A protein surface built largely from β-strands poses a mixed chemical problem: its exposed aliphatic and aromatic side chains invite burial, but the polar groups among them need new partners if they are stripped of water. The target here, a PilZ domain-containing protein from Oligoflexales, presented such a surface to a helical minibinder of 63 residues.

Target sequence: MSGQAVRRRYIRAAPDDNEYVQIDHKLEGDFTFSYAALVVEESPLGGCSIVCLDSVGLEKGSVCRMKVGHMAPLRSEIVWVKVLDEHVVRLGVKFLE

Starting binder sequence: MSSRRIARRMLRFLREMAEEAARRGDRSELRAIIKMARKIIRIFEIEDDEARALLEYLEELLQ

Predicted complex (target, then binder):
């Protein structure tokens, strides 16, 4: 029986097919949903950018856990924040694993 | 992608999550999902029958 390694999912962003993200502000314990987001762009350097509400309360330097699609939660750091619209932000995310 | 399109995709995602949480009996997650859905609807000013029906549906899952 061959083992199947858990791998970070390949992310492809298209206008109508954004991947869903669940955010948990806690760094330990069972993963629980706090906020939802959408993946907008993936980075070849092991990260992505996401769009969510500004009430998410994450700033540059914040660390949280994120589930992208059905992947296991990944420890994640916010490396930049850009305001897109009233109440909408785009966050640059680096996966720490 | 426009803000309104982003909001509608987030609502679709939340509905799917809510249905799964309901199957697991996770009422805490259901309440969090409903709270998020209400925020999205308010912030993006989604004032149509579909959004109203969604909130009613999510509340029924919690019942």
């Amino acid at each position: 029986m061959s083992g199947q390694a858990v791998r970070r999912r390949y992310i492809r962003a298209a206008p109508d097919d954004n991947e869903y993200v669940q955010i948990d502000h806690k760094l330990e314990g069972d993963f629980t949903f706090s906020y939802a987001a959408l993946v907008v762009e993936e980075s070849p350097l092991g990260g992505c950018s996401i769009v969510c509400l500004d009430s998410v309360g994450l700033e540059k330097g914040s660390v949280c856990r994120m589930k992208v699609g059905h992947m296991a939660p990944l420890r994640s750091e916010i490396v930049w924040v850009k305001v897109l619209d009233e109440h909408v932000v785009r966050l640059g995310v680096k996966f720490l694993e | 992608m426009s803000s309104r399109r982003i909001a509608r995709r987030m609502l679709r995602f939340l509905r799917e999550m809510a249905e799964e949480a309901a199957r697991r009996g996770d009422r805490s997650e259901l309440r969090a999902i409903i709270k998020m859905a209400r925020k999205i609807i308010r912030i993006f000013e989604i004032e149509d029958d579909e959004a109203r029906a969604l909130l009613e549906y999510l509340e029924e899952l919690l019942q």

Every structure and effect on binding described here was computed, not measured. The starting design, which could not be placed reliably on the target, served as the first running best.

## Mutant 1

The first mutant combined R to N at position 9, M to W at 17, M to K at 36 and I to T at 43. Its complex with the target was predicted to be less tight than the running best's. Neither design had a dependable pose, so contacts could not explain the difference.

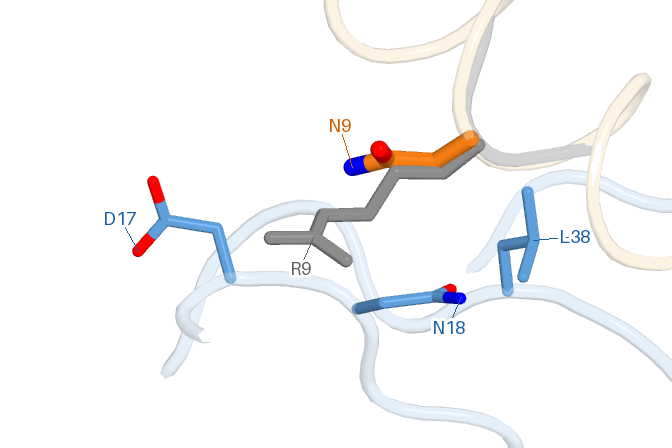
R to N at position 9, with the old binder overlaid on the new pose, the old side chain gray, the new orange, and target D17, N18 and L38 blue. Only one of the repeated predictions is pictured each time, with dashes for its possible hydrogen bonds; a bond that most other predictions lack is treated as absent in the text.

## Mutant 2

When M to V at position 36 was introduced, predicted binding weakened. The binder's placement remained uncertain, and so did the cause.

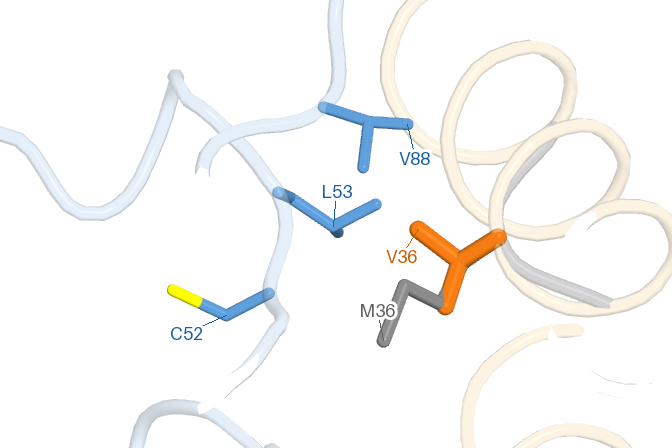
M to V at position 36 with target C52, L53 and V88, the old binder overlaid on the new pose.

## Mutant 3

For R to D at position 9, binding was expected to be on par with the running best's. The aspartate lay against target L38, but brought no evident advantage and was not kept.

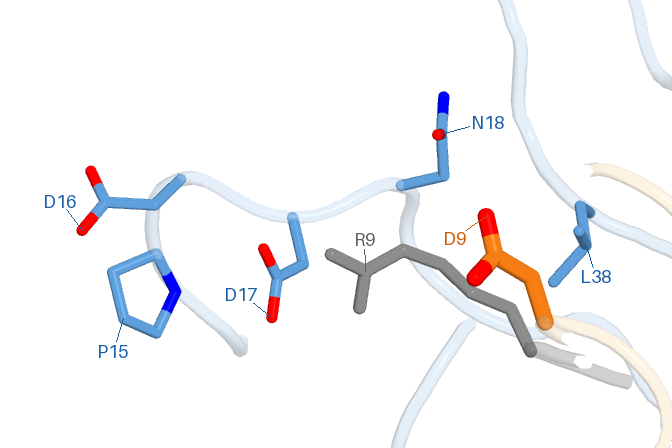
R to D at position 9 with target P15, D16, D17, N18 and L38.

## Mutant 4

The complex with L to R at position 14 was predicted to be less tight. Charge had replaced a hydrocarbon side chain, but no trustworthy pose showed what it faced.

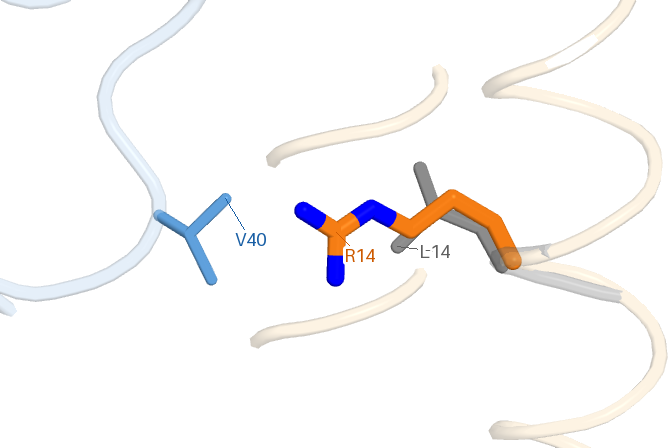
L to R at position 14 with target V40, the old binder overlaid on the new pose.

## Mutant 5

When M to L at position 10 was introduced, predicted binding improved greatly. The binder now took up a defined pose, with L10 of its first helix resting on target A36, A37 and L38. Leucine is branched and less flexible than methionine, and probably fitted this nonpolar stretch of strand at a smaller entropic cost. This mutant became the running best.

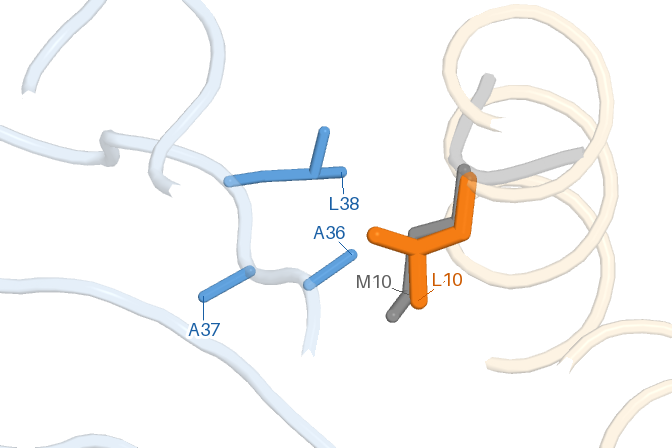
M to L at position 10 with target A36, A37 and L38.

## Mutant 6

For I to A at position 40, binding was expected to be far weaker than the running best's. The isoleucine, in the second helix, had only grazed target L53, yet with alanine the defined pose was lost. Its bulk may have supported the binder's own helix packing.

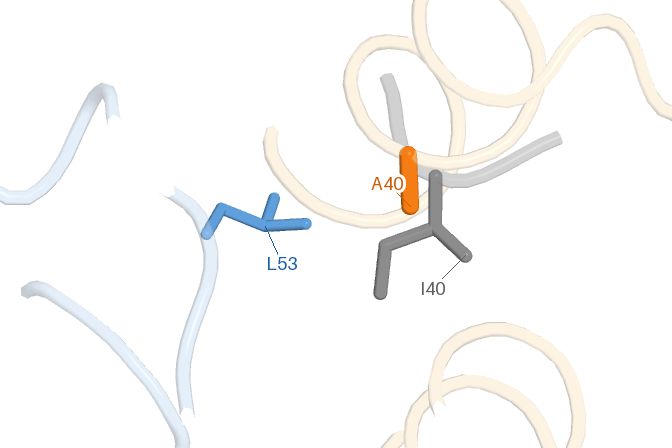
I to A at position 40 with target L53.

## Mutant 7

The complex with L to Y at position 14 was predicted to be much less tight. Tyrosine kept leucine's contact with target F33 and added packing and a backbone hydrogen bond at target A36. However, binder M36 left target L53, and binder K39 lost its hydrogen bond to target Y35. The larger ring may have wedged the second helix away.

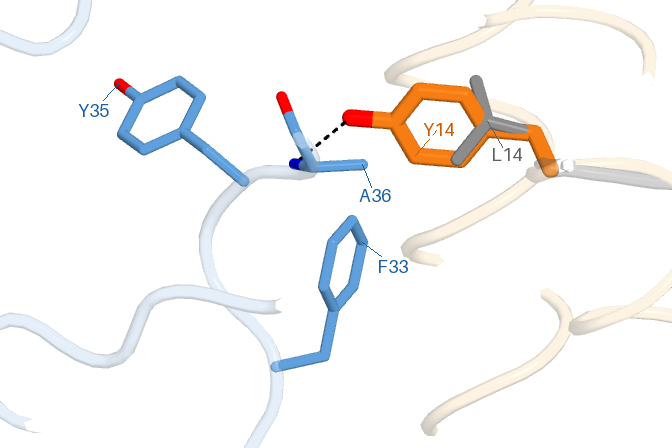
L to Y at position 14 with target F33, Y35 and A36.

## Mutant 8

When M to L at position 17 was introduced, modelled binding improved. Leucine met the same target residues as methionine, Q22 and F33, while binder E29 gained contact with that phenylalanine. A snugger fit around the ring was a plausible cause. The replacement joined L10 in the running best.

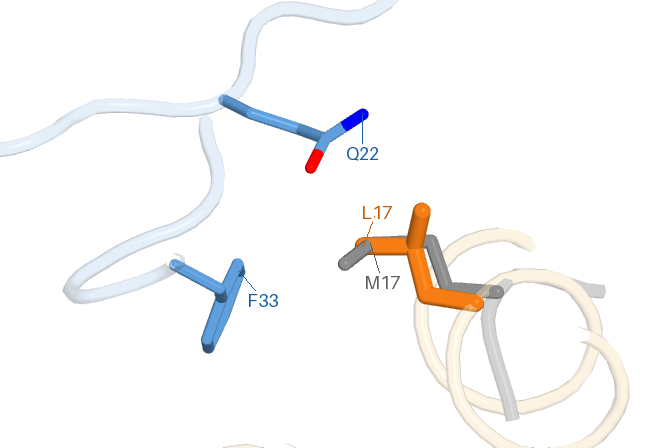
M to L at position 17 with target Q22 and F33.

## Mutant 9

For D to E at position 49, expected binding matched the running best's. Neither acid made lasting contact with the target from the third helix, and the aspartate stayed.

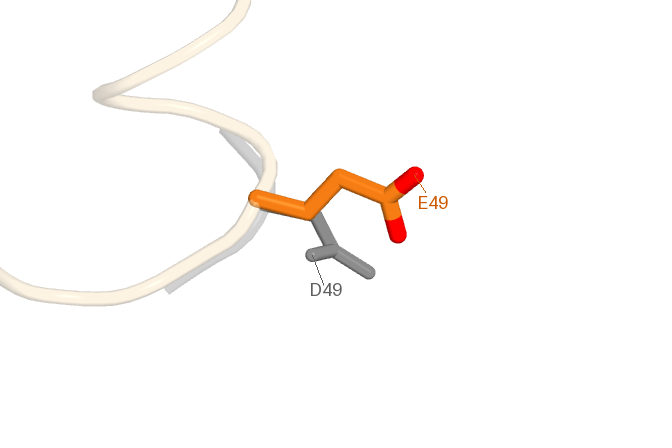
D to E at position 49, with no target residue near enough to draw.

## Mutant 10

This mutant combined R to E at position 5, I to V at 6, M to H at 36 and K to E at 39. Its complex was predicted to be tighter, and all four replacements entered the running best.

Histidine preserved methionine's packing against target F33, Y35, A36 and L53 and added a hydrogen bond to the A36 backbone. Glutamate, like lysine, touched target L53 and hydrogen-bonded to Y35, but also bonded to S55. Valine retained target V51 while giving up L38, and position 5 still had no stable partner. Binder R9 traded a salt bridge with target E19 for a hydrogen bond to N18. The new hydrogen bonds may have helped, but no single replacement could be credited.

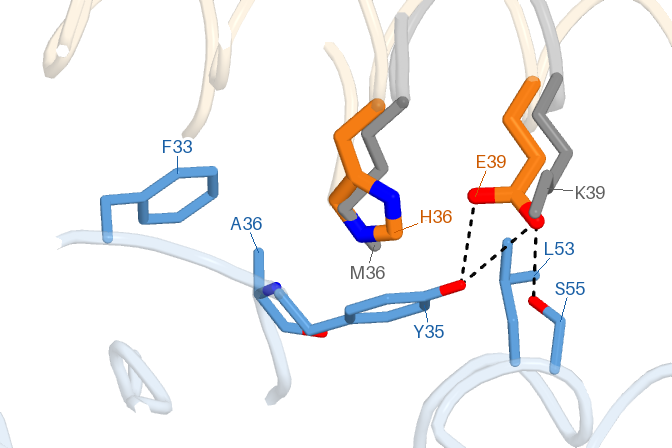
M to H at position 36 and K to E at 39 with target F33, Y35, A36, L53 and S55.

## Mutant 11

When S to M at position 3, L to I at 14, E to S at 39 and I to T at 43 were introduced together, predicted binding weakened. Methionine exchanged serine's hydrogen bond to target D85 for packing against L84, D85 and V88, and threonine reached target L53 as well as H87. However, position 14 loosened its hold on target F33, position 39 lost its hydrogen bonds and most of its packing, and binder F44 left target H87. The losses apparently outweighed the gains.

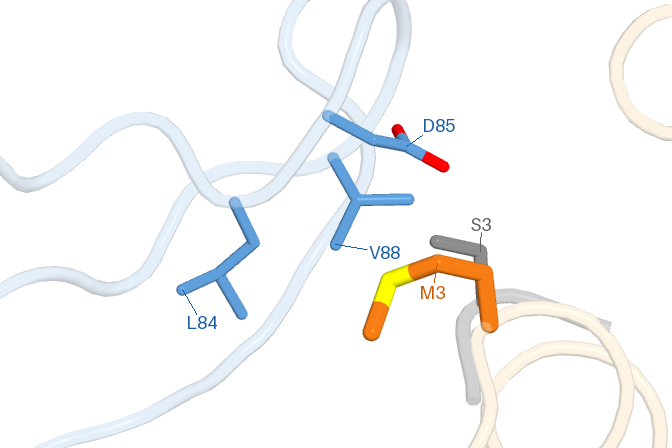
S to M at position 3 with target L84, D85 and V88.

## Mutant 12

For H to D at position 36, binding was expected to be far weaker. Aspartate kept the hydrogen bond to the backbone of target A36 but no longer packed against A36 or L53, and binder E39 lost its bond to target Y35. The backbone bond was evidently not enough: a short carboxylate probably covered this nonpolar patch poorly and was costly to desolvate.

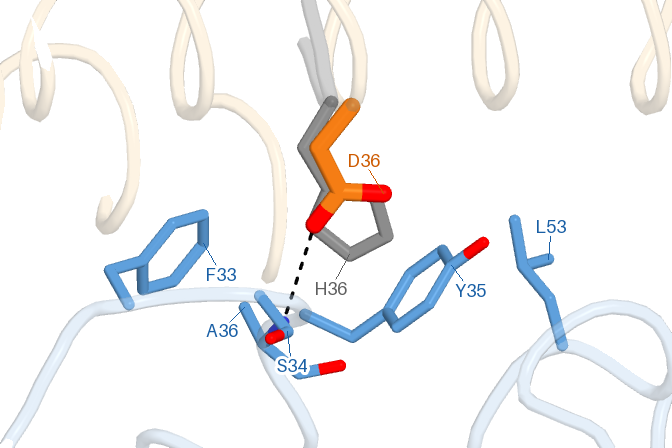
H to D at position 36 with target F33, S34, Y35, A36 and L53.

## Mutant 13

With E to M at positions 5 and 20, A to S at 32 and E to R at 39, the complex was predicted to be much less tight. Neither methionine engaged the target steadily, and serine, like alanine, only brushed target F33. Arginine retained target Y35 and L53 but not S55, and binder R9 lost its bond to target N18. These modest changes did not readily account for so large a decline.

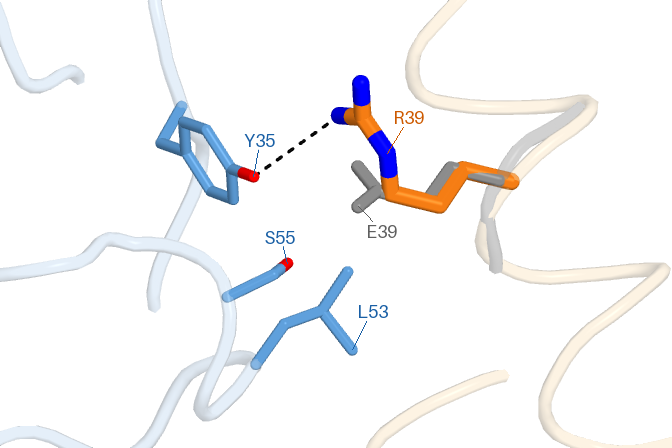
E to R at position 39 with target Y35, L53 and S55.

## Mutant 14

When F to Y at position 44 was introduced, computed binding weakened. Phenylalanine had nestled against target L53, H87 and V88. Tyrosine lost V88 while forming hydrogen bonds to target D54 and the H87 backbone. Binder F13 also lost target V21, and binder E39 its bond to target Y35. Accommodating the hydroxyl may have disturbed the wider fit.

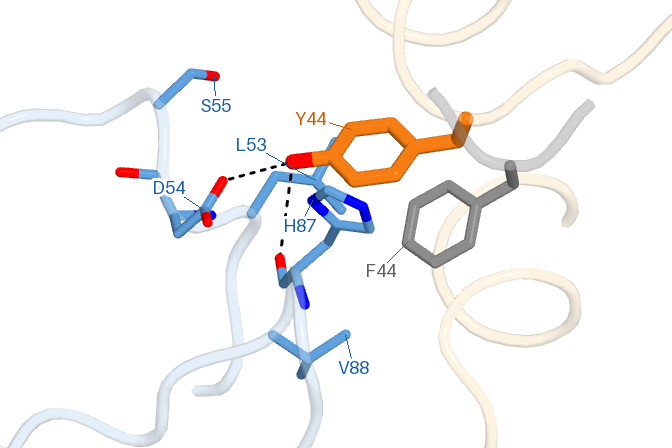
F to Y at position 44 with target L53, D54, S55, H87 and V88.

## Mutant 15

For the combination of F to V at position 13, E to N at 29, A to E at 32 and F to N at 44, binding was expected to be weaker. The pose shifted. Where F13 had spanned target Y20, V21, Q22 and A36, valine reached only P15 and Y20, and binder N44 merely skimmed target L53. New contacts, including binder E32 against target F33, did not compensate. Removing two aromatic rings was a likely cause, though not an isolated one.

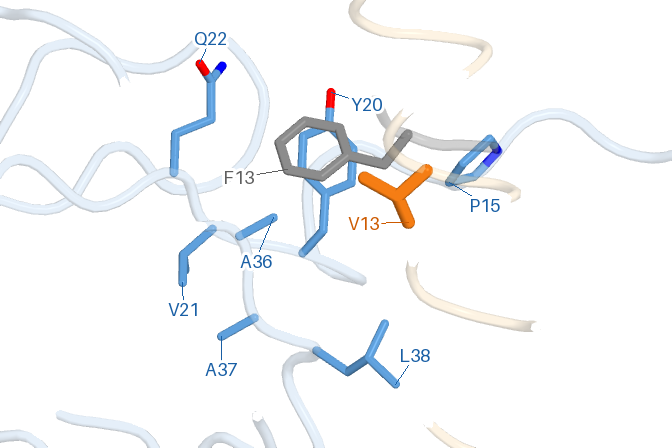
F to V at position 13 with target P15, Y20, V21, Q22, A36, A37 and L38.

## Mutant 16

The complex with E to G at position 47 was predicted to be about as tight as the running best's. This loop position had no persistent target partner in either form, and the glutamate stayed.

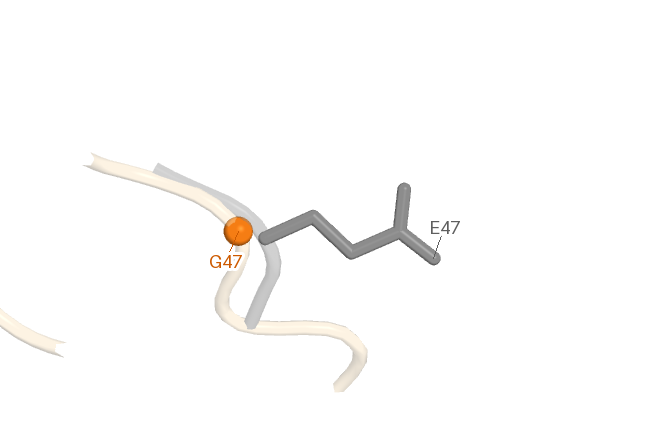
E to G at position 47, with no target residue near enough to draw.

## Mutant 17

When R to N at position 12 was introduced, predicted binding was essentially unchanged. A glancing contact with target D16 disappeared. Binder V6 gained target L38, binder F13 lost target V21, and binder R9 switched from target N18 to E19. These exchanges seemed to balance, and the replacement was not kept.

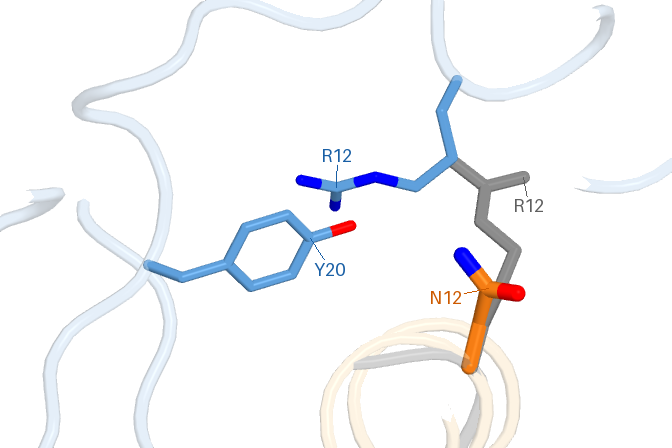
R to N at binder position 12 with target R12 and Y20, the old binder overlaid on the new pose.

## Mutant 18

For E to L at position 39, expected binding was on par with the running best's. Leucine gave up the hydrogen bonds to target Y35 and S55 but lay against Y35 and L53, with the same exchanges elsewhere as in the preceding mutant. Nonpolar contact could apparently stand in for polar bonding here. The glutamate was retained.

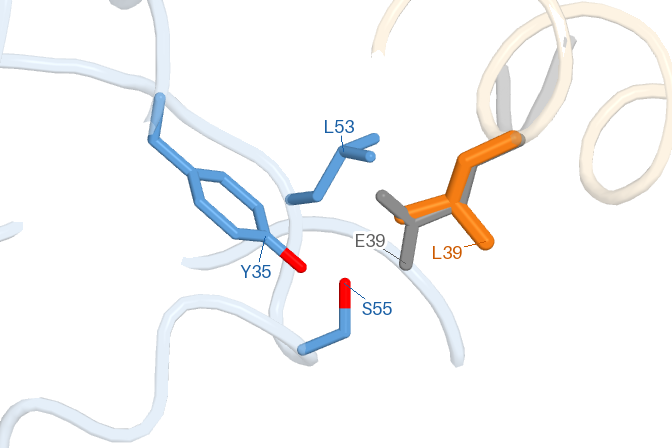
E to L at position 39 with target Y35, L53 and S55.

## What the target wanted

The best design overall was mutant 10, predicted to bind far more tightly than the starting design, with a confidently modelled interface. Its new residues were E5, V6, L10, L17, H36 and E39.

Final binder sequence: MSSREVARRLLRFLRELAEEAARRGDRSELRAIIKHAREIIRIFEIEDDEARALLEYLEELLQ

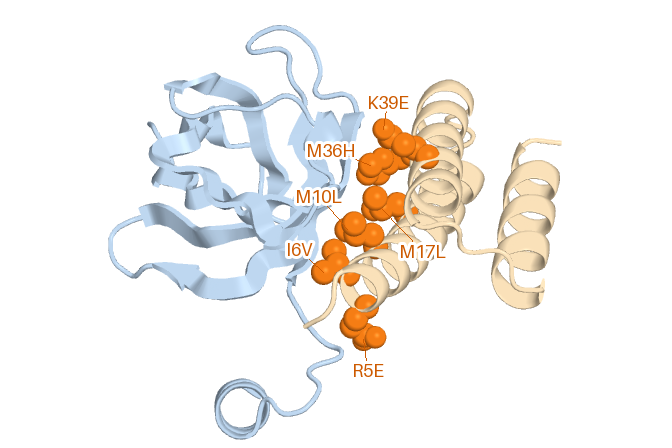
The final complex, with the target pale blue, the binder pale orange and side chains that differ from the start as orange spheres.

The predictions favored two helices presenting closely fitted, mostly nonpolar side chains to the target's strands. On the first helix, they favored leucine at position 10 against target A36 to L38, leucines at 14 and 17 around target F33 and, less certainly, phenylalanine at 13 across target Y20 to Q22. Binder S3 bonded to target D85, and binder R9 to target D16 and N18, although the worth of these polar contacts was not established.

On the second helix, the predictions favored histidine at position 36, which combined packing with a backbone hydrogen bond, the bulk of isoleucine at 40, and phenylalanine at 44 against target L53, H87 and V88. Position 39 accepted glutamate or leucine, both of which reached target Y35 and L53. Elsewhere, positions 12, 47 and 49 tolerated the replacements tried. The predictions disfavored alanine at 40, aspartate at 36 and tyrosine at 14 or 44, where added hydrogen bonds did not make up for the contacts lost around them.